# Building a minibinder against a PqqD family protein from Thermodesulfobium

## The surface the binder covers

The target is a PqqD family protein from Thermodesulfobium, and the sequence used here may be one domain of it. The binder covers an exposed strand, along with parts of nearby helices and loops. Much of this surface is greasy, with polar side chains scattered through it. All the conclusions about binding below come from computed structure predictions, not from laboratory measurements.

Target sequence: MFGSKKNKGNLLEMYPVKNSNVSDEMIDGQLKLTVYHAGIFRSTYEKWFPNYGKSFINLDKYGQFVWQHCTGNFTVNDIFIQMQKHFSNEPDLTLERLVVFIRILVNNKLIKLLKEK

Starting binder, a minibinder of 69 residues: DEVEVEISAEEFERRYANKSPALRALFEAYLRSVAPEPSLALVTRDGVDYAVLREINPGAIIDHEVRVN

Predicted starting complex, target first:
Amino acid sequence: MFGSKKNKGNLLEMYPVKNSNVSDEMIDGQLKLTVYHAGIFRSTYEKWFPNYGKSFINLDKYGQFVWQHCTGNFTVNDIFIQMQKHFSNEPDLTLERLVVFIRILVNNKLIKLLKEK
Amino acid sequence: DEVEVEISAEEFERRYANKSPALRALFEAYLRSVAPEPSLALVTRDGVDYAVLREINPGAIIDHEVRVN
């Protein structure tokens, strides 16, 4: 459990890695994720919800790009640089939006963050 | 196609949240959601009923699904 504020261990230098319990499949040109939440967590919500349910995630083109780079070989900052190159002329593509998206992936148990390769 | 009907939080709590621990957990996840506009729906797919919490986030639409019966 976080104390409140994100521990800043410098998120930009961490390496996102897909969790092994997440499957992905390209259907009709759209990447769809399915995850079974298993595990023992401290909150009642996490204990009950993952054990009895599934989550389905539909990513847009930006989310798909990020997901495909969650291999453990790129830092968050590396991913941002690659996004800027791939989606040039996108004024709303900011590092802050990427950080928010990374946190969404972590909160939904889709990825983990490693300090080093 | 499947059939989807959105349901209010009040109606969901009254009719569904106490039918199982999983449905209770789904409702509690709705209450604690940080998504801008989380919604609850009932979905029937191939004769099976599901409760769905939908969270629309930048870059991802996330559906959390629990079987009703």
């Amino acid at each position: 459990m976080f104390g409140s504020k994100k521990n800043k261990g410098n998120l930009l230098e961490m390496y996102p890695v897909k969790n092994s319990n997440v499957s992905d499949e390209m259907i009709d040109g759209q990447l769809k994720l399915t995850v079974y939440h298993a595990g023992i967590f401290r909150s009642t919500y996490e204990k009950w919800f993952p054990n009895y349910g599934k989550s389905f995630i539909n990513l847009d083109k930006y989310g798909q790009f990020v997901w495909q780079h969650c291999t453990g070989n790129f830092t968050v900052n590396d991913i941002f640089i690659q996004m800027q190159k791939h989606f040039s002329n996108e004024p709303d593509l900011t590092l802050e939006r990427l950080v928010v998206f990374i946190r969404i992936l972590v909160n939904n148990k889709l990825i983990k963050l490693l300090k080093e390769k | 196609d499947e059939v989807e009907v959105e349901i209010s939080a009040e109606e969901f709590e009254r009719r569904y949240a106490n039918k199982s621990p999983a449905l209770r957990a789904l409702f509690e996840a709705y209450l604690r959601s940080v998504a801008p506009e989380p919604s609850l729906a009932l979905v029937t797919r191939d004769g099976v009923d599901y409760a769905v919490l939908r969270e629309i986030n930048p870059g991802a639409i996330i559906d959390h699904e629990v079987r009703v019966n």

The target strand runs from K54 to L59. Next to it lie helix residues I40, F41, I104, L105 and N108, and loop residues H37, Y52, D60 and L110. The binder meets the strand mainly with its own strand 4. In the starting model, the backbones of binder G59, I61, D63 and E65 hydrogen-bond with the backbones of target D60, N58, F56 and K54, in that order, so the two strands run in opposite directions. Side chains fill in around this ladder: binder I62 packs on target I57 and N108, and binder H64 hydrogen-bonds to target S55. This starting design is the first current lead.

## The turn and strand 4

The first mutant carries N57Y, at the end of binder strand 3, just before the turn into strand 4. The original asparagine packs on target I104. The replacement is computed to be favorable, and Y57 joins the current lead. The tyrosine packs on the same I104. A likely reason is that its large aromatic ring offers an isoleucine more nonpolar surface than a short polar amide does.

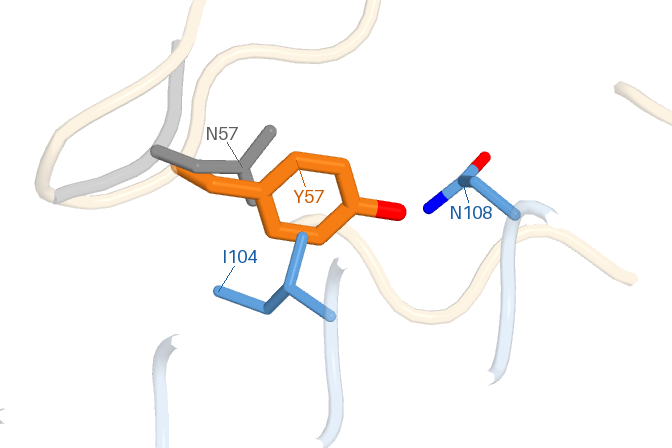
Close-up of N57Y, with the old side chain in gray, the new one in orange, and target residues I104 and N108 in blue. In every panel, a dashed line is a polar contact in that particular model; the text follows the consensus of the predictions, so the two can differ.

The next mutant is H64Q, in the middle of strand 4, where the binder's histidine hydrogen-bonds to target S55. It is expected to be a much weaker binder, and H64 stays. The model settles into a different pose, in which Q64 packs on target S55 and I57 and hydrogen-bonds to N108. Glutamine is polar too and still finds a partner, so the contacts alone don't explain the size of the drop.

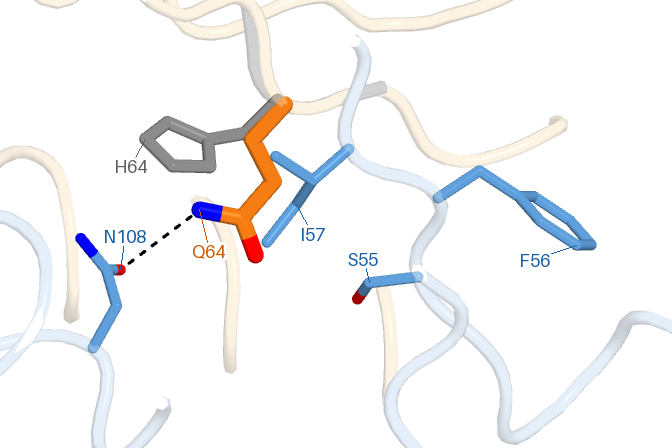
Close-up of H64Q, the old binder laid onto the new pose, with target residues S55, F56, I57 and N108.

Two replacements come together in the mutant L26D + I61L. Binder L26, in helix 2, has no steady contact with the target, while I61, in strand 4, shares a backbone hydrogen bond with target N58. The pair comes out far behind in the prediction, and neither is kept. The model no longer commits to a placement, so there are no new contacts to read. Putting a charge where a greasy leucine stood may disturb the binder itself, but the pair doesn't show which replacement does the harm.

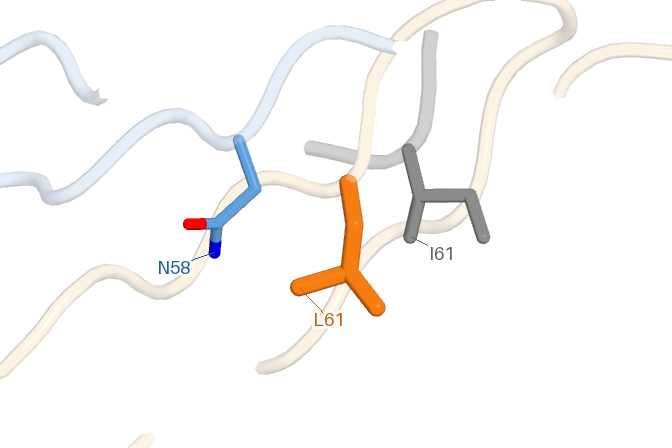
Close-up of I61L, with target residue N58.

H64W returns to the histidine that hydrogen-bonds to target S55, this time with a large aromatic side chain. The mutant is computed to be strongly unfavorable, so the histidine remains. W64 packs on target H37, and the bond to S55 is no longer seen. Tryptophan is much bulkier than histidine, and the site may simply not have room for it.

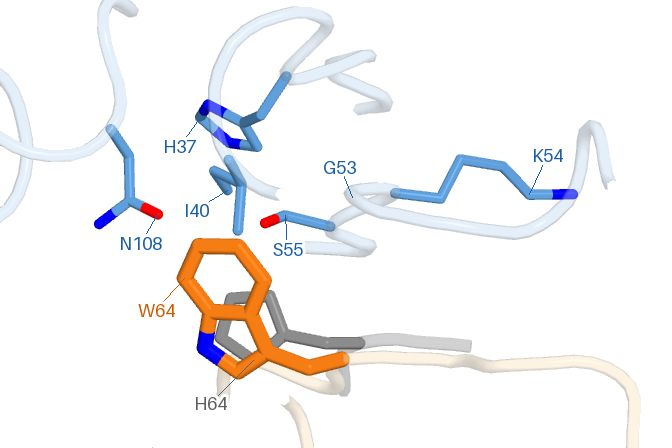
Close-up of H64W, with target residues H37, I40, G53, K54, S55 and N108.

## Helix 2, strand 4 and the binder's outer positions

A22P + A60P places a proline in helix 2 and another at the start of strand 4. In the current lead, binder A22 lightly touches target I40 and Y52, and A60 makes slight contact with target I57, N58, L59 and F101. Far behind in the prediction, the mutant is set aside. P22 does pack on target F41 and Y52, and P60 on F101 and I104, but the backbone hydrogen bond between binder G59 and target D60 disappears. Proline stiffens the backbone and fits poorly within helices and strands, which may outweigh the added packing; the two sites can't be told apart here.

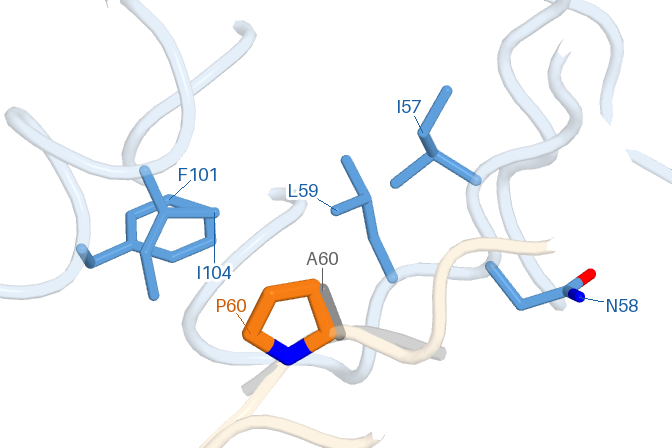
Close-up of A60P, with target residues I57, N58, L59, F101 and I104.

The mutant L26S + I62F pairs another change at the helix 2 leucine, which has no steady target contact, with one at binder I62, which packs on target I57 and N108. It is expected to be a far weaker binder, and both original residues stay. The pose shifts. S26 still touches nothing steadily, while F62 reaches target I57, I104, N108 and L110. Binder E65 now packs on target K54, and binder V66 on F49. More contacts appear, yet the prediction worsens, and the contacts don't say why.

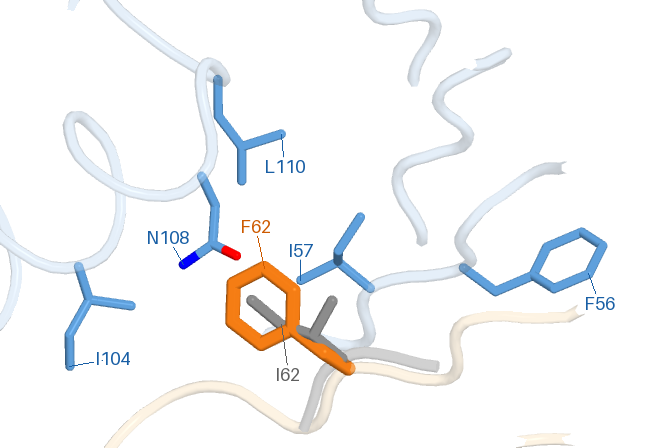
Close-up of I62F, with target residues F56, I57, I104, N108 and L110.

V3E + S8T changes strand 1 and a nearby loop of the binder. Neither original residue has a steady contact with the target. The mutant comes out level with the current lead in the prediction, and the lead is left as it was. E3 and T8 make no steady contact either, which fits positions that sit away from the interface.

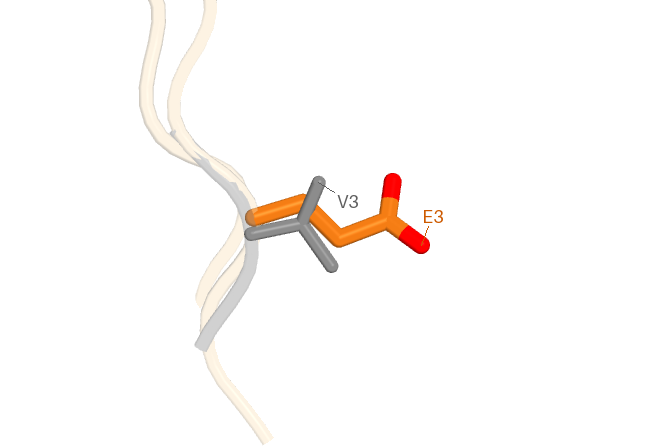
Close-up of V3E, where no target residue is close enough to be drawn.

## Charge and polarity in strands 3 and 4

E55Q + D63R alters two acidic binder residues. E55, in strand 3, only grazes target N108, and D63, in strand 4, shares a backbone hydrogen bond with target F56. The mutant is computed to be highly unfavorable and is not carried forward. Q55 still grazes N108, and R63 keeps the backbone bond while also packing on F56. With those contacts intact, the reversal of charge at position 63 is a plausible culprit, though the loss of charge at position 55 can't be excluded.

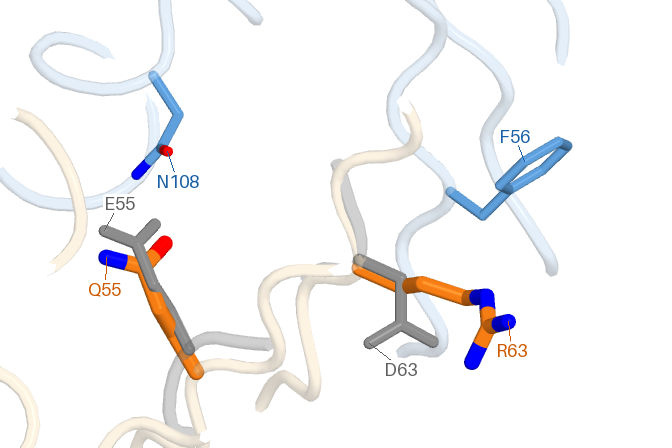
Close-up of D63R and E55Q, with target residues F56 and N108.

In R32G + Y57E, the first replacement is in helix 2, where the arginine has no steady target contact. The second is at the tyrosine that packs on target I104. The mutant is expected to be a weaker binder, by a plain margin rather than a drastic one, and Y57 and R32 stay. G32 makes no steady contact. E57 still packs on I104, but binder I62 loses its packing on target N108. A charged carboxylate is a poor match for an isoleucine, which may be part of the cost.

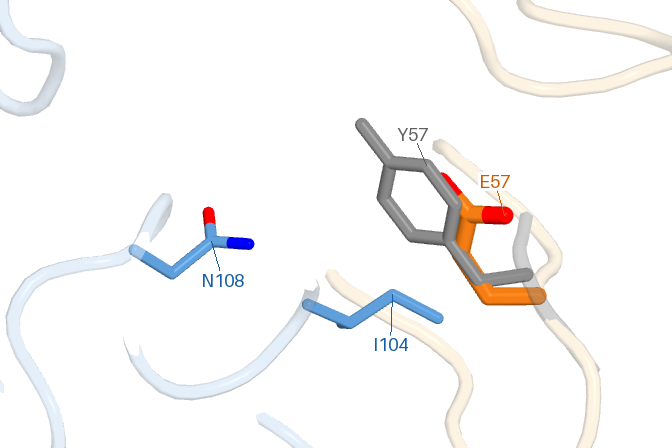
Close-up of Y57E, with target residues I104 and N108.

D63S + H64M changes neighbors in strand 4: the aspartate whose backbone bonds with target F56, and the histidine that hydrogen-bonds to target S55. Once more the mutant falls far behind in the prediction, and both residues stay. S63 keeps the backbone bond. M64 packs on target F41 and S55 but has lost the hydrogen bond, and binder I62 no longer packs on N108. Methionine's nonpolar side chain is a weak substitute for histidine in hydrogen bonding, but the loss of the aspartate's charge may matter as much.

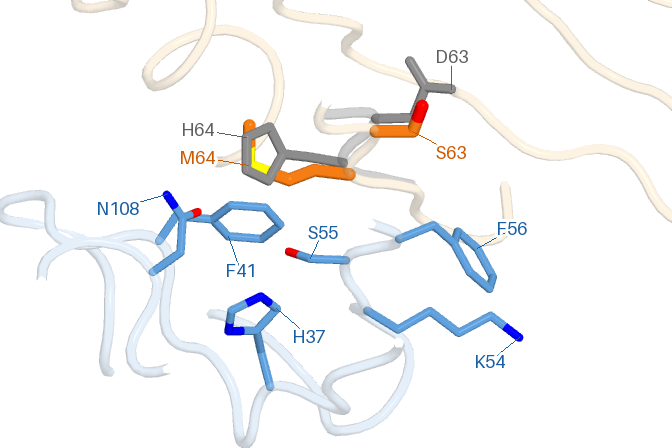
Close-up of H64M and D63S, with target residues H37, F41, K54, S55, F56 and N108.

A60N tests a polar side chain at the start of strand 4, where the binder's alanine lightly touches target I57, N58, L59 and F101. This mutant is computed to be far less favorable, and A60 holds its place. The prediction gives no placement it can trust, so no new contacts can be described. A polar amide is probably ill at ease among surroundings that are mostly greasy.

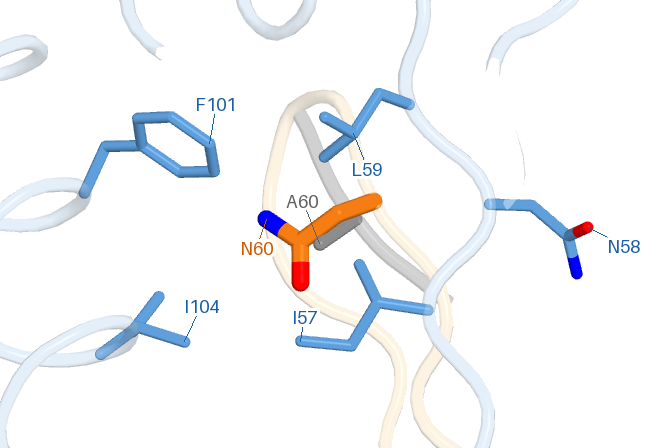
Close-up of A60N, with target residues I57, N58, L59, F101 and I104.

## Helix 2, the far end of strand 4, and the turn

A25M + E65Y combines a helix 2 alanine that has no steady target contact with a strand 4 glutamate that shares a backbone hydrogen bond with target K54 and packs on F56. The mutant comes out behind in the prediction, clearly but not drastically, and is dropped. M25 just reaches target F41, and Y65 keeps both of the glutamate's contacts. What Y65 lacks is a negative charge close to a lysine, which may explain some of the loss, although A25M could contribute.

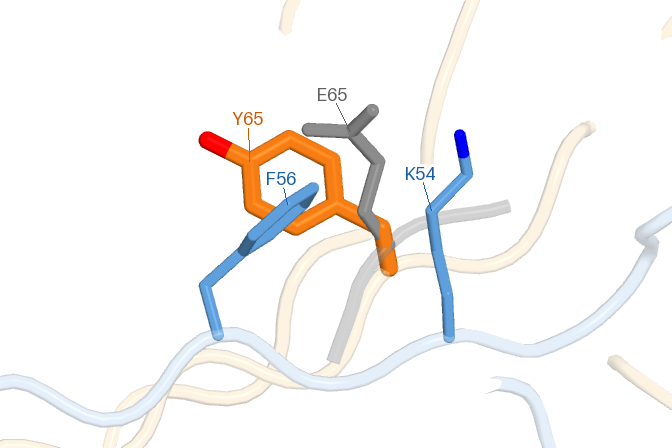
Close-up of E65Y, with target residues K54 and F56.

Y57L + P58V rebuilds the turn. Binder Y57 packs on target I104, and P58 lightly touches F101 and I104. The mutant is expected to be a much weaker binder, and the tyrosine and proline are retained. The model can't place it with confidence. Leucine is greasy but lacks the aromatic ring, and valine lacks proline's stiffness; either loss could matter.

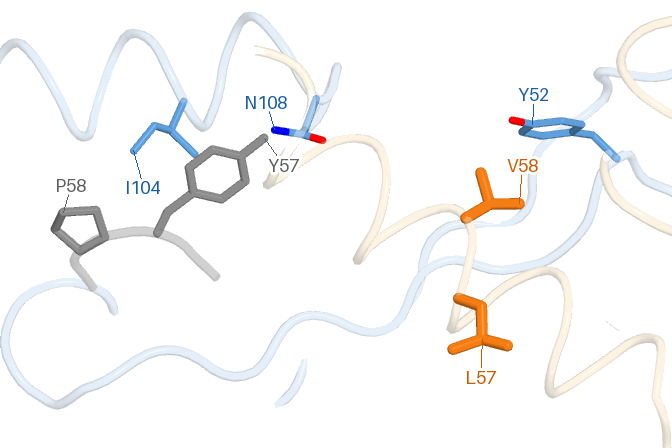
Close-up of P58V and Y57L, the variant laid onto the earlier design's pose, with target residues Y52, I104 and N108.

L53N + A60M pairs a strand 3 leucine that has no steady target contact with the alanine that lightly touches target I57, N58, L59 and F101. The mutant is computed to be favorable, and both replacements enter the current lead. N53 still has no steady contact. M60 packs on target I57, L59, L105 and L110, and binder Y57 now packs on N108 as well. A long, nonpolar side chain suits those greasy neighbors, so A60M is the likelier source of the gain, though L53N was never tried alone.

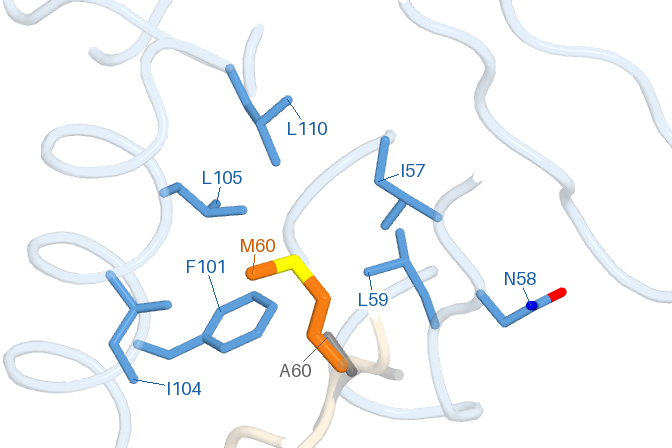
Close-up of A60M, with target residues I57, N58, L59, F101, I104, L105 and L110.

## Strand 4 and the positions beyond it

D63V changes one residue only, the aspartate whose backbone bonds with target F56. The mutant lands far behind in the prediction, and D63 stays. The pose is different, with the backbone of V63 now bonded to target N58. Valine carries no charge, and losing the aspartate's may be what unsettles the arrangement, although no target partner for that charge is seen.

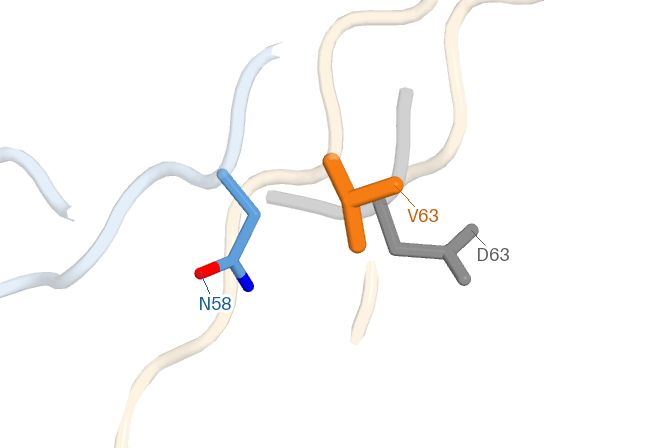
Close-up of D63V, the old binder laid onto the new pose, with target residue N58.

P38K + D49E changes binder strands 2 and 3, at two residues with no steady target contact. The mutant is expected to be a stronger binder, and both replacements are carried forward. K38 and E49 make no steady contact either, so the interface offers no explanation, and the gain can't be assigned to one of them.

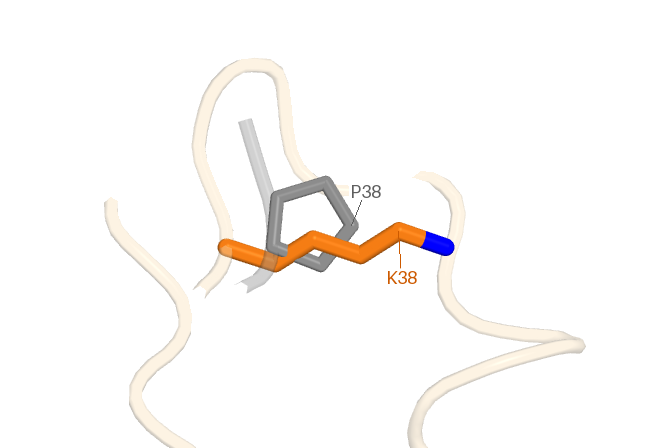
Close-up of P38K, where no target residue is close enough to be drawn.

E65H + R67V alters the far end of strand 4. Binder E65 shares a backbone hydrogen bond with target K54 and packs on F56, while R67 packs on Y52. The mutant is computed to be very unfavorable, and the current lead stands. In a different pose, H65 bonds with F56 through its backbone, and its side chain both packs on F56 and hydrogen-bonds to that residue's backbone. V67 packs on target N51. Valine is shorter than arginine and uncharged, which may help explain the lost packing on Y52, but the two replacements can't be separated.

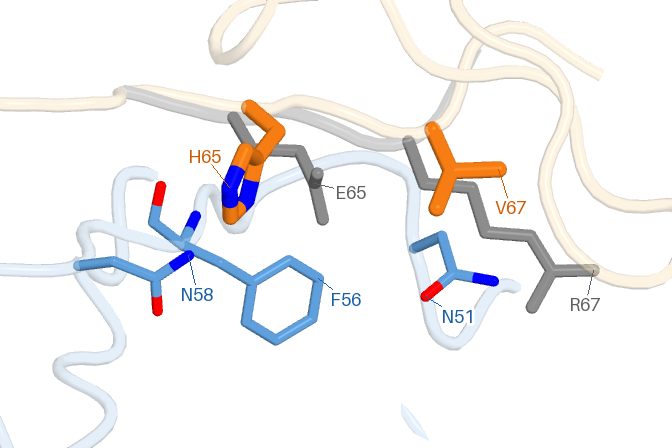
Close-up of E65H and R67V, the old binder laid onto the new pose, with target residues N51, F56 and N58.

## The finished interface

The overall best is therefore the starting design with N57Y, L53N, A60M, P38K and D49E. It is predicted to be a far stronger binder than the start, and its modelled interface is a confident one.

Final binder: DEVEVEISAEEFERRYANKSPALRALFEAYLRSVAPEKSLALVTRDGVEYAVNREIYPGMIIDHEVRVN

The backbone ladder from G59 to E65 is intact. Beside it, binder Y57 packs on target I104 and N108 and hydrogen-bonds to N108, while M60 covers I57, L59, L105 and L110. Binder A22 and V66 pack on F41, and R67 on Y52.

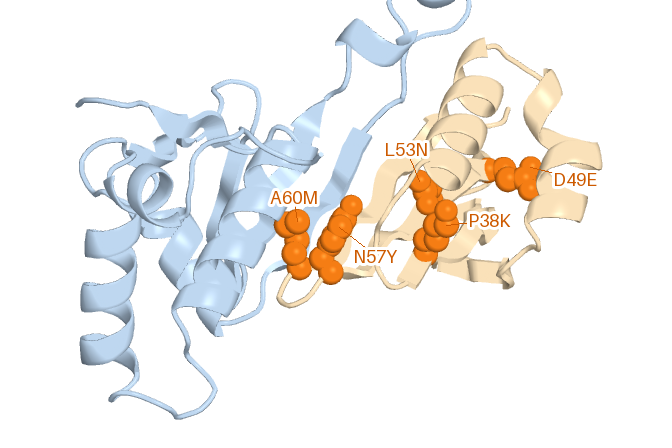
The whole final complex, with the target in pale blue, the binder in pale orange, and the side chains that differ from the start as orange spheres.

## What this target wants from a binder

The predictions favor a binder strand that pairs with target residues K54 to D60 and keeps its backbone bonds. Those bonds are not sufficient, however: several mutants keep them and still fare badly.

At binder position 57, they favor a large aromatic side chain against I104 and N108. Tyrosine improves on asparagine, while glutamate and leucine do worse, each alongside a second change. At position 60, a long, flexible, nonpolar side chain does best. Asparagine fails there alone, and proline fails in company.

Position 64 favors histidine, which bonds to S55. Glutamine and tryptophan each fail alone, and methionine fails beside a second change. Position 63 favors aspartate: valine fails alone, and arginine and serine fail in pairs, so a negative charge there seems worth keeping even without a visible partner. Glutamate at position 65, near K54, also looks worth keeping, as do I62 and R67, but these three were changed only in pairs.

What to avoid, on this evidence, is polarity at position 60, a lost or reversed charge at 63, and prolines within the pairing strand or helix 2, though that last warning rests on a single double mutant. Extra contacts are no guarantee either, since some mutants gain them and still fall behind. Positions away from the target can matter too: changes at 38 and 49 help together for reasons the interface doesn't show, and L26 was replaced only in pairs that failed.